A binder for this site on an ArsR family transcriptional regulator has a mixed surface to read. Helices set hydrophobic side chains among charged ones, while nearby strands and a loop expose backbone groups, a lysine and an arginine. Covering such a surface strips water from polar groups, which then need new partners.

Target sequence: MSVKTWKFQPLQMVIIEFLEKKGSLTDIELLEALKFSSLYKDLSFNELNKVLMRMEIGGLIFVSPLTKGRRLVQLNKK

Starting antibody Fv: VH: QVQLQQSGAELVKPGASVKLSCKASGYSLDYDIIYWVKQRPGQGLEWIGEIDLFYDKINFNEKFKSKATLTVDKSSSTAYMQLSSLTSEDSAVYYCTRGDFMKYWGQGTLVTVSA VL: DIQMTQSPASLSVSVGETVTITCRASENLPLNVAWYQQKQGKSPQLLVYAASFRGDGVPSRFSGSGSGTQYSLKINSLQSEDFGSYYCQHSSDDSETFGGGTKLEIK

The two are predicted to dock like this:
Amino acid sequence: MSVKTWKFQPLQMVIIEFLEKKGSLTDIELLEALKFSSLYKDLSFNELNKVLMRMEIGGLIFVSPLTKGRRLVQLNKK
Amino acid sequence: QVQLQQSGAELVKPGASVKLSCKASGYSLDYDIIYWVKQRPGQGLEWIGEIDLFYDKINFNEKFKSKATLTVDKSSSTAYMQLSSLTSEDSAVYYCTRGDFMKYWGQGTLVTVSA
Amino acid sequence: DIQMTQSPASLSVSVGETVTITCRASENLPLNVAWYQQKQGKSPQLLVYAASFRGDGVPSRFSGSGSGTQYSLKINSLQSEDFGSYYCQHSSDDSETFGGGTKLEIK
Repeated sequence: MSVKTWKFQPLQMVIIEFLEKKGSLTDIELLEALKFSSLYKDLSFNELNKVLMRMEIGGLIFVSPLTKGRRLVQLNKK
Repeated sequence: QVQLQQSGAELVKPGASVKLSCKASGYSLDYDIIYWVKQRPGQGLEWIGEIDLFYDKINFNEKFKSKATLTVDKSSSTAYMQLSSLTSEDSAVYYCTRGDFMKYWGQGTLVTVSA
Repeated sequence: DIQMTQSPASLSVSVGETVTITCRASENLPLNVAWYQQKQGKSPQLLVYAASFRGDGVPSRFSGSGSGTQYSLKINSLQSEDFGSYYCQHSSDDSETFGGGTKLEIK
């Protein structure tokens, strides 16, 4: 188990909390919100996208394309 | 928490230029789009142009492409729009907005072009 | 260029009524539609984004819907603070287009 795997577990929970509160966010909005915290201030867009991809494959979120290179991120409600 | 503070009202003569400012306060806006919107008295909203700070792209409404110049000073978190060759048609309130889907709006700057 | 035809241009209604405002797009616009409210003398405020999601703090009496070329904003049980102007907006890769607006007045 790599250090990167451990790091992404807390990030997934923060993403879920934002989405529960907001309903949905774009990937760029989500990046900015995460970087607002001192814990994720150095998070890159590529790192966020990898976490989002794993979350979508795991059925936690739904990701929809938008214009301007944005994507809409929503919780996959059960 | 995000606030957009726009510069004060302008009274200018035809043919002059004006430079409007829009300062973001709160946390960094390095990844957003900054838009400018025109509203004449009693009229609707009209998009002027935008700067996408994440992808470094500037887009204009063709109507305003030769009228407006958009810039950003990231060190001061301030966006600018310069309007050139002013006519009475340019008398309006000008808004800056920020965020996907224009989520945050400044208070507007009234520009009056009067002979 | 994408055109947004918003209707009606104005509407006179009473508190407690249900109102529907529509926008018709010249092209298919799957998710890139938003709605704004502008009260007299104030800046516009986001009501609905991505066609159907309410913005922060927007009361549940506001709902957006639509797909393809037809989009609607519905206000259930109108309140006195809901009077003002309403605008739809589409965002493309290189432009933004507002509808002509709907002025909502007290009857």

Binder residues are marked HC (heavy chain) or LC (light chain) and numbered sequentially along each chain; unmarked residues belong to the target. All structures and binding effects here are computed predictions, not measurements. Each mutant is made from, and compared with, the best design so far, called the baseline.

## Mutant 1: LC Ser92

Here LC Ser92→Glu is predicted to keep binding steady. Either residue hydrogen-bonds to Lys68 through its own backbone, which may explain why the added charge brings no advantage. The baseline stays.

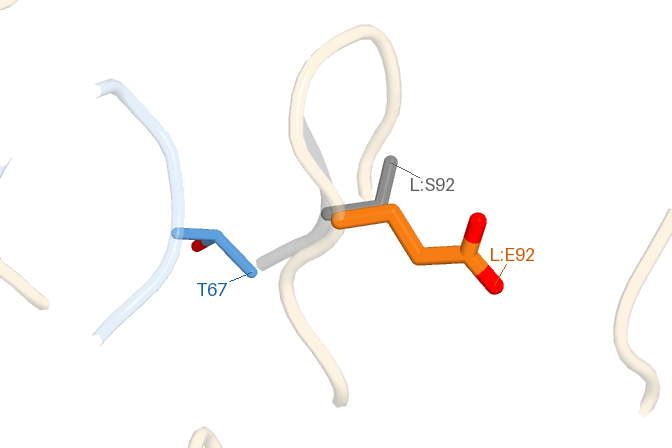
LC Ser92→Glu near target Thr67, with the old side chain gray, the new one orange and the target blue. Here and below, any dashes link polar atoms that lie close in one sampled model; the discussion ignores those that don't recur across predictions.

## Mutant 2: LC Tyr49

Swap in LC Tyr49→Ala and the antibody is expected to bind much like the baseline. This framework tyrosine's hydrogen bonds to Ser24 disappear, suggesting that they contribute little. The substitution is not kept.

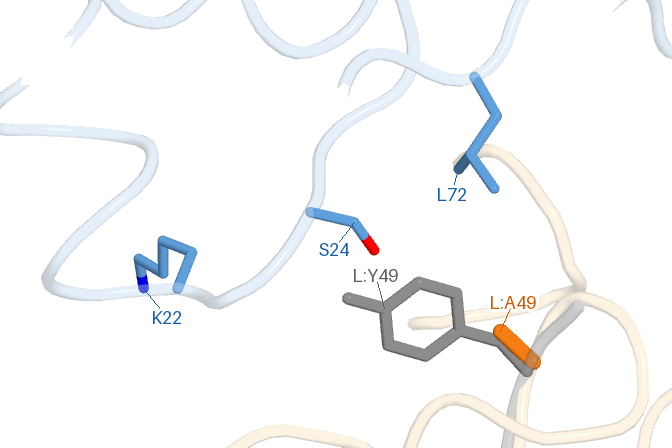
LC Tyr49→Ala with target Lys22, Ser24 and Leu72.

## Mutant 3: HC Leu29

The predicted change in binding for HC Leu29→Phe is an increase. The leucine only grazes Glu32 and the phenylalanine has no consistent target contact, so any benefit is probably indirect. HC Ser28 gains a backbone hydrogen bond to Glu32, while others to Arg70 and Thr67 lapse. This mutant becomes the baseline.

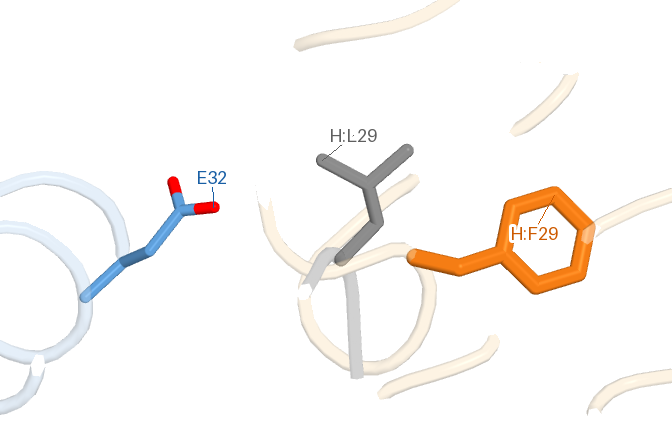
HC Leu29→Phe with target Glu32.

## Mutant 4: HC Ile33, Asp52, Phe54; LC Ser92

In the model, HC Ile33→Trp, HC Asp52→Tyr, HC Phe54→Thr and LC Ser92→Ala render the binder less sticky toward the target. Arg70 loses its salt bridge from HC 52 and its packing against HC 33. The small threonine gives up the ring's contacts with Ile28, Leu31 and Phe45, and the alanine keeps a backbone bond to Lys68 but not Thr67. Lost charge pairing and lost hydrophobic cover are both plausible causes. The set is dropped.

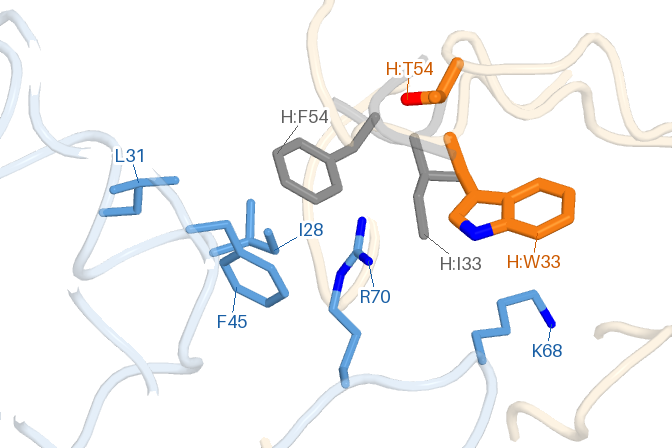
HC Ile33→Trp and HC Phe54→Thr with target Ile28, Leu31, Phe45, Lys68 and Arg70.

## Mutant 5: HC Asp30

The computed interface for HC Asp30→Thr is likely as good as the baseline's. Threonine hydrogen-bonds to Glu32, where aspartate has no lasting contact, but HC Ser28 loses its bond to that glutamate. The exchange may cancel out, and the baseline stands.

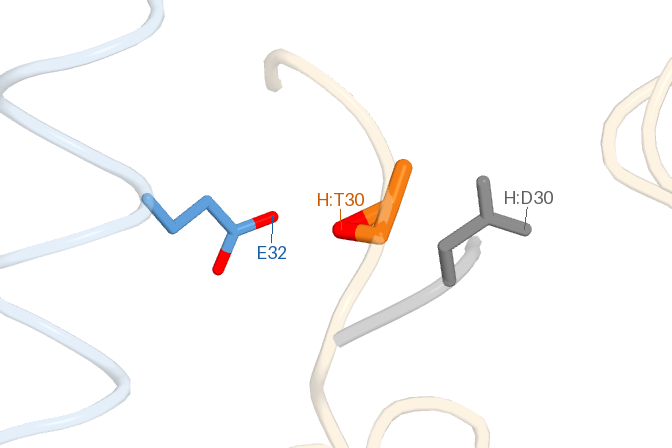
HC Asp30→Thr with target Glu32.

## Mutant 6: LC Glu96

Predicted binding after LC Glu96→Asp is on par with the baseline's. The shorter acid still forms the salt bridge with Lys68, whose flexible side chain presumably accommodates either length. Nothing is carried forward.

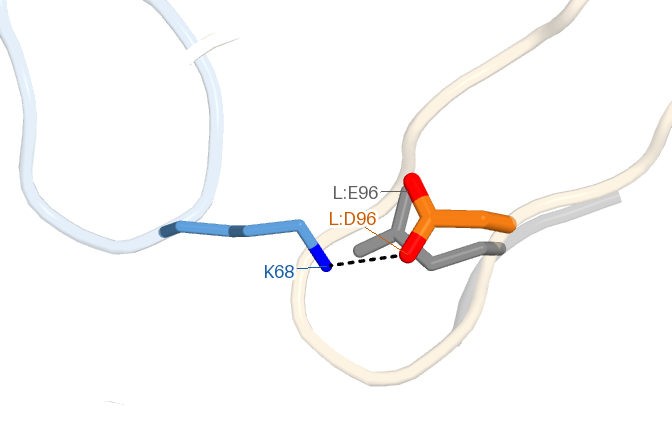
LC Glu96→Asp with target Lys68.

## Mutant 7: HC Tyr31

Here HC Tyr31→Phe leaves modelled binding steady. Both rings lie against Ile28, Leu31, Glu32 and Lys35, so packing on this helix appears not to need the hydroxyl. Tyrosine stays.

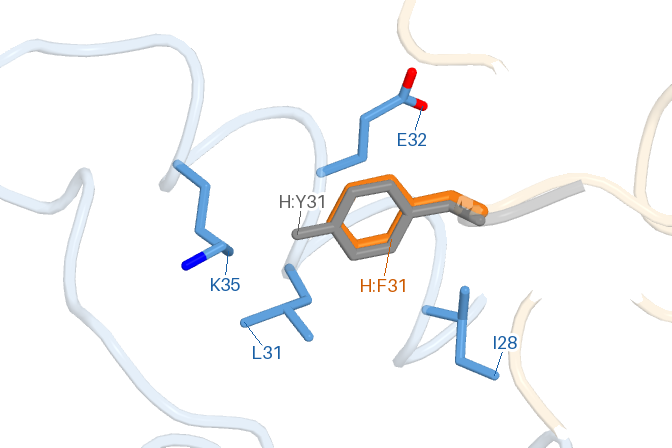
HC Tyr31→Phe with target Ile28, Leu31, Glu32 and Lys35.

## Mutant 8: HC Ser28, Asp30; LC Phe53, Glu96

Swap in HC Ser28→Thr, HC Asp30→Thr, LC Phe53→Asn and LC Glu96→Asp, and the antibody is predicted to bind more strongly. Both threonines merely brush Glu32, the asparagine sits more lightly than the ring on Ser24, Leu72 and Gln74, and the Lys68 salt bridge persists. Elsewhere, Arg70 gains a backbone bond from HC Tyr31 and packing from HC Asp100. The HC 30 and LC 96 substitutions are each neutral alone, but the gain cannot be assigned to any one change. All four enter the baseline.

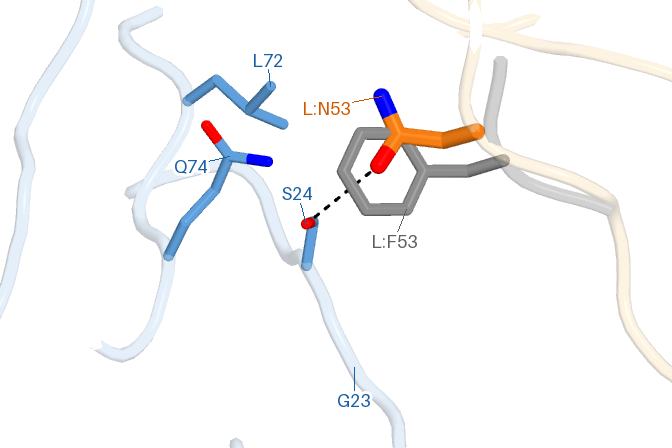
LC Phe53→Asn with target Gly23, Ser24, Leu72 and Gln74.

## Mutant 9: HC Tyr31

The computed change in binding for HC Tyr31→Trp is essentially none. Tryptophan covers the same helical residues and adds a backbone bond to Glu32. The position seems to accept aromatic rings of different sizes, and tyrosine is retained.

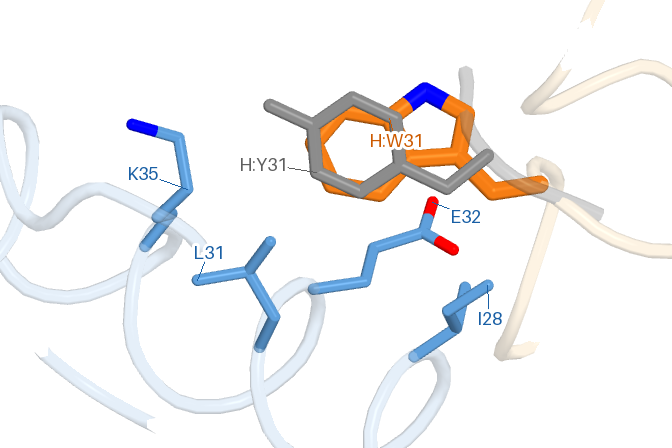
HC Tyr31→Trp with target Ile28, Leu31, Glu32 and Lys35.

## Mutant 10: HC Phe29, Tyr31; LC Tyr49, Ser92

As modelled, HC Phe29→Leu, HC Tyr31→Phe, LC Tyr49→Phe and LC Ser92→Asn leave the binder no more or less sticky. HC 31 loses its packing on Ile28, LC 49 settles against Ser24 and Leu72, and LC 92 keeps its backbone bond. Restoring leucine at HC 29 carries no net cost in this company, so phenylalanine's earlier advantage may be offset or depend on context. The baseline holds.

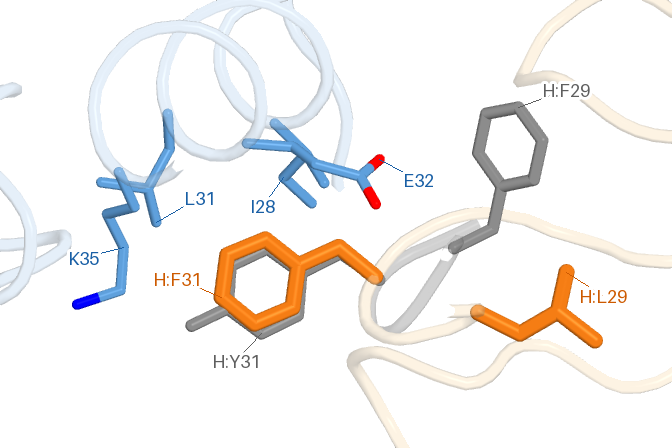
HC Tyr31→Phe and HC Phe29→Leu with target Ile28, Leu31, Glu32 and Lys35.

## Mutant 11: HC Asp100

The predicted interface for HC Asp100→Thr likely equals the baseline's. Threonine still rests on Thr26 but gives up the hydrogen bond to it and the salt bridge with Arg70. It also removes a negative charge close to Glu29, which may compensate. Aspartate remains.

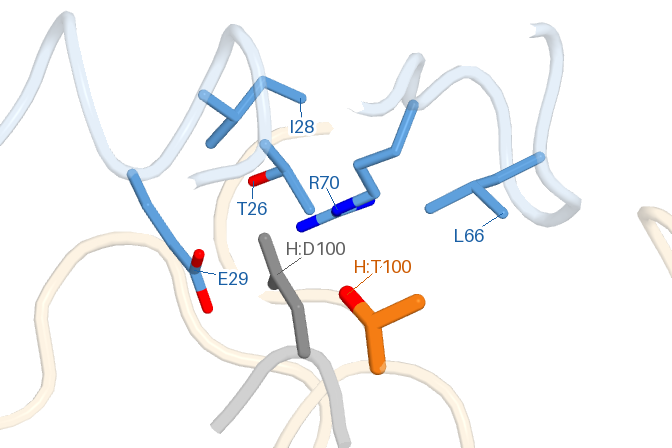
HC Asp100→Thr with target Thr26, Glu29 and Arg70.

## Mutant 12: HC Glu50

Expected binding after HC Glu50→Pro is worse than the baseline's. Proline touches Lys68 but cannot replace the salt bridge, and LC Ser95 loses its backbone bond to that lysine. The missing charge is a likely cause, though proline may also distort the backbone. Glutamate stays.

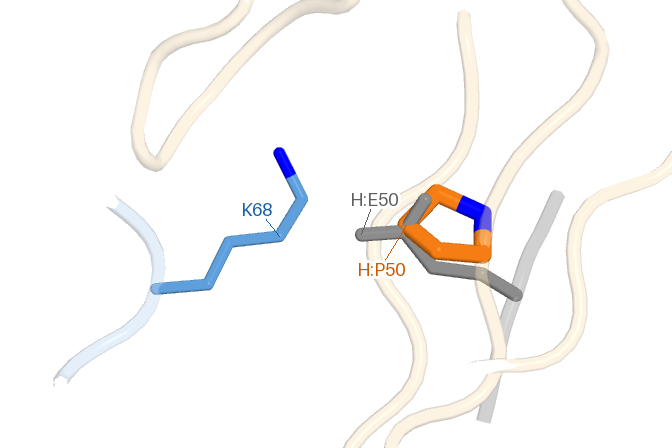
HC Glu50→Pro with target Lys68.

## Mutant 13: HC Phe54

Here HC Phe54→Tyr lowers predicted binding. Phenylalanine nestles against Ile28, Leu31 and Phe45, whereas tyrosine keeps only Ile28. This hydrophobic patch probably offers the hydroxyl nothing to repay its loss of water. The substitution is discarded.

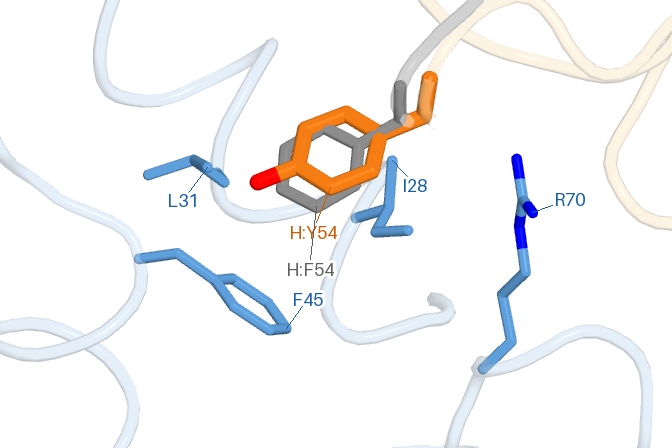
HC Phe54→Tyr with target Ile28, Leu31, Phe45 and Arg70.

## Mutant 14: LC Ala51

Swap in LC Ala51→Leu and the antibody ends up a stronger binder in the prediction. Neither residue makes sustained target contact. However, LC Ala50 now meets Leu72, and LC Ser92 and LC Asp93 engage Thr67 as LC Ser91 loses its bond there. Leucine may act by repositioning the light-chain loops. It joins the baseline.

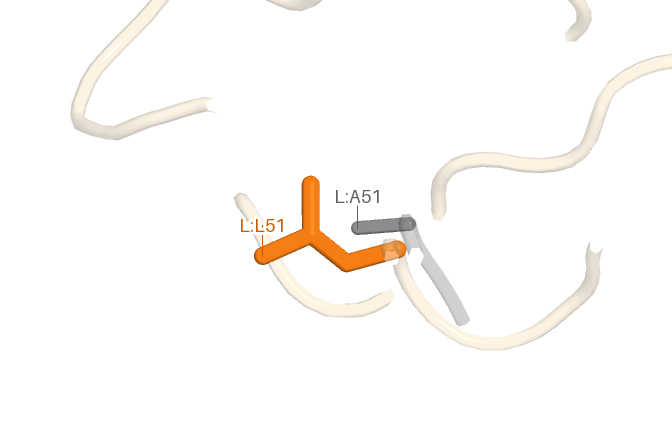
LC Ala51→Leu, with no target residue close enough to draw.

## Mutant 15: HC Tyr27, Asp52, Tyr55; LC Leu29

The predicted change in binding for HC Tyr27→Phe, HC Asp52→Gly, HC Tyr55→Trp and LC Leu29→Phe is a large decrease. Glycine removes a salt bridge with Arg70, and tryptophan loses the tyrosine's packing on Ile28 and Gly69 and its bond to the Gly69 backbone. Contacts with Glu32 also thin out, although HC 27 still meets Phe36 and LC 29 still meets Thr67. These effects cannot be separated, and the set is rejected.

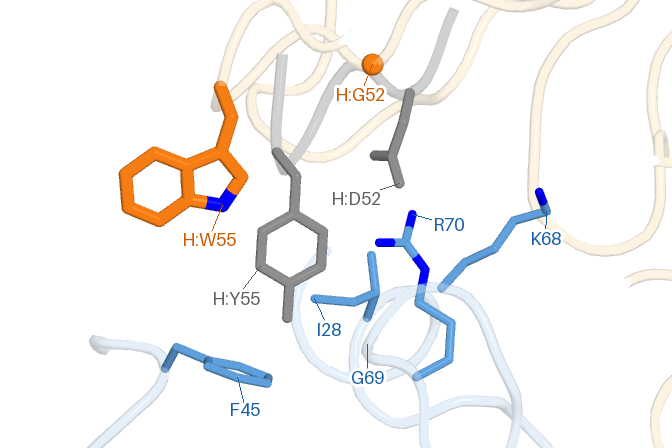
HC Tyr55→Trp and HC Asp52→Gly with target Ile28, Gly69 and Arg70.

## Mutant 16: HC Ile33; LC Leu31, Ala50, Ser91

In the model, HC Ile33→Leu, LC Leu31→Tyr, LC Ala50→Ile and LC Ser91→Tyr render the binder far less sticky. HC 33 and LC 50 keep their partners, and LC 91 remains marginal. LC 31, however, leaves Leu66, LC Asn32 loses its bond to the Thr67 backbone, and HC Phe54 slips off target Leu31. The added light-chain bulk may disturb the overall fit. None is adopted.

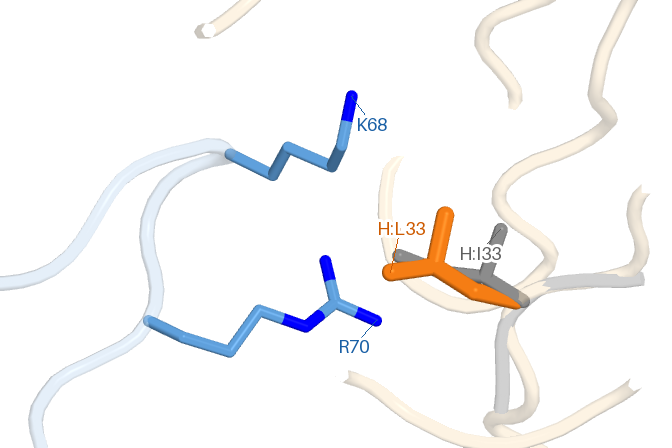
HC Ile33→Leu with target Lys68 and Arg70.

## Mutant 17: HC Thr28, Asp32, Phe54; LC Asp94

The computed interface for HC Thr28→Asn, HC Asp32→Glu, HC Phe54→Leu and LC Asp94→Ser is likely worse than the baseline's. Leucine reaches Ile28 and Arg70 but misses Leu31 and Phe45, and HC Tyr55 loses its bond to Gly69. The other substituted positions have only glancing contacts, which points toward HC 54 without isolating it. The baseline is unchanged.

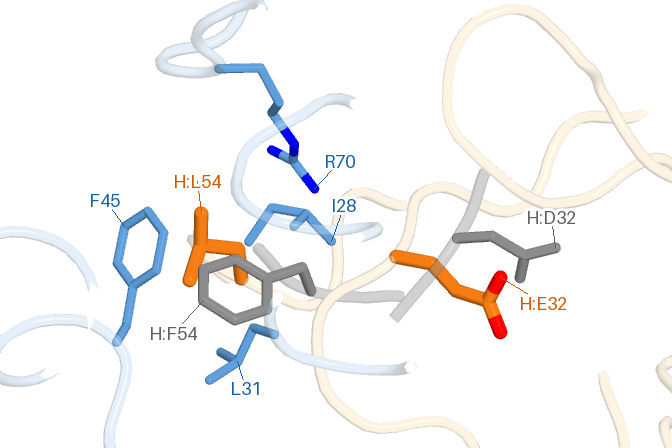
HC Phe54→Leu and HC Asp32→Glu with target Ile28, Leu31, Phe45 and Arg70.

## What the site asks of a binder

The best design is mutant 14, predicted to bind far better than the start. It carries HC Ser28→Thr, HC Leu29→Phe, HC Asp30→Thr, LC Ala51→Leu, LC Phe53→Asn and LC Glu96→Asp.

Final sequence: VH: QVQLQQSGAELVKPGASVKLSCKASGYTFTYDIIYWVKQRPGQGLEWIGEIDLFYDKINFNEKFKSKATLTVDKSSSTAYMQLSSLTSEDSAVYYCTRGDFMKYWGQGTLVTVSA VL: DIQMTQSPASLSVSVGETVTITCRASENLPLNVAWYQQKQGKSPQLLVYALSNRGDGVPSRFSGSGSGTQYSLKINSLQSEDFGSYYCQHSSDDSDTFGGGTKLEIK

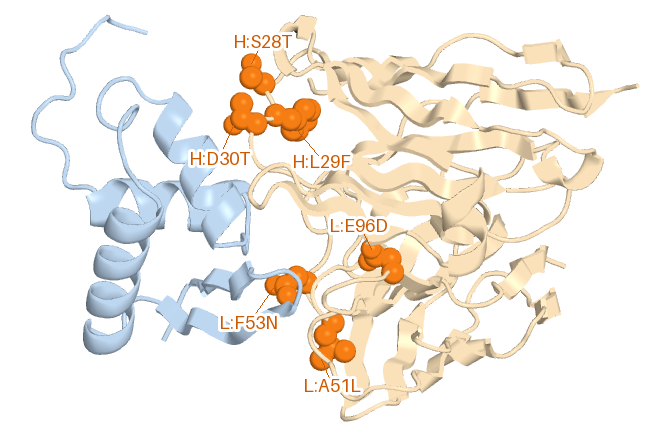
The final complex, with the target pale blue, the binder pale orange and side chains that differ from the start as orange spheres.

The predictions favor acids around the target's basic loop: HC Glu50 and either acid at LC 96 for Lys68, and HC Asp52 for Arg70. On the helical surface, they favor an aromatic ring at HC 31 and specifically phenylalanine at HC 54. HC Tyr55 against Gly69, LC Leu31 against Leu66 and LC Asn32 against Thr67 also look worth preserving, although their support, like that for HC Asp52, comes from combined substitutions.

Larger hydrophobic residues just outside the contact surface, at HC 29 and LC 51, can improve predicted binding, while LC 49, LC 92 and HC 100 tolerate the single substitutions tried. The predictions argue against removing the acids at HC 50 and HC 52, placing a polar or smaller side chain at HC 54, and enlarging several light-chain interface residues at once.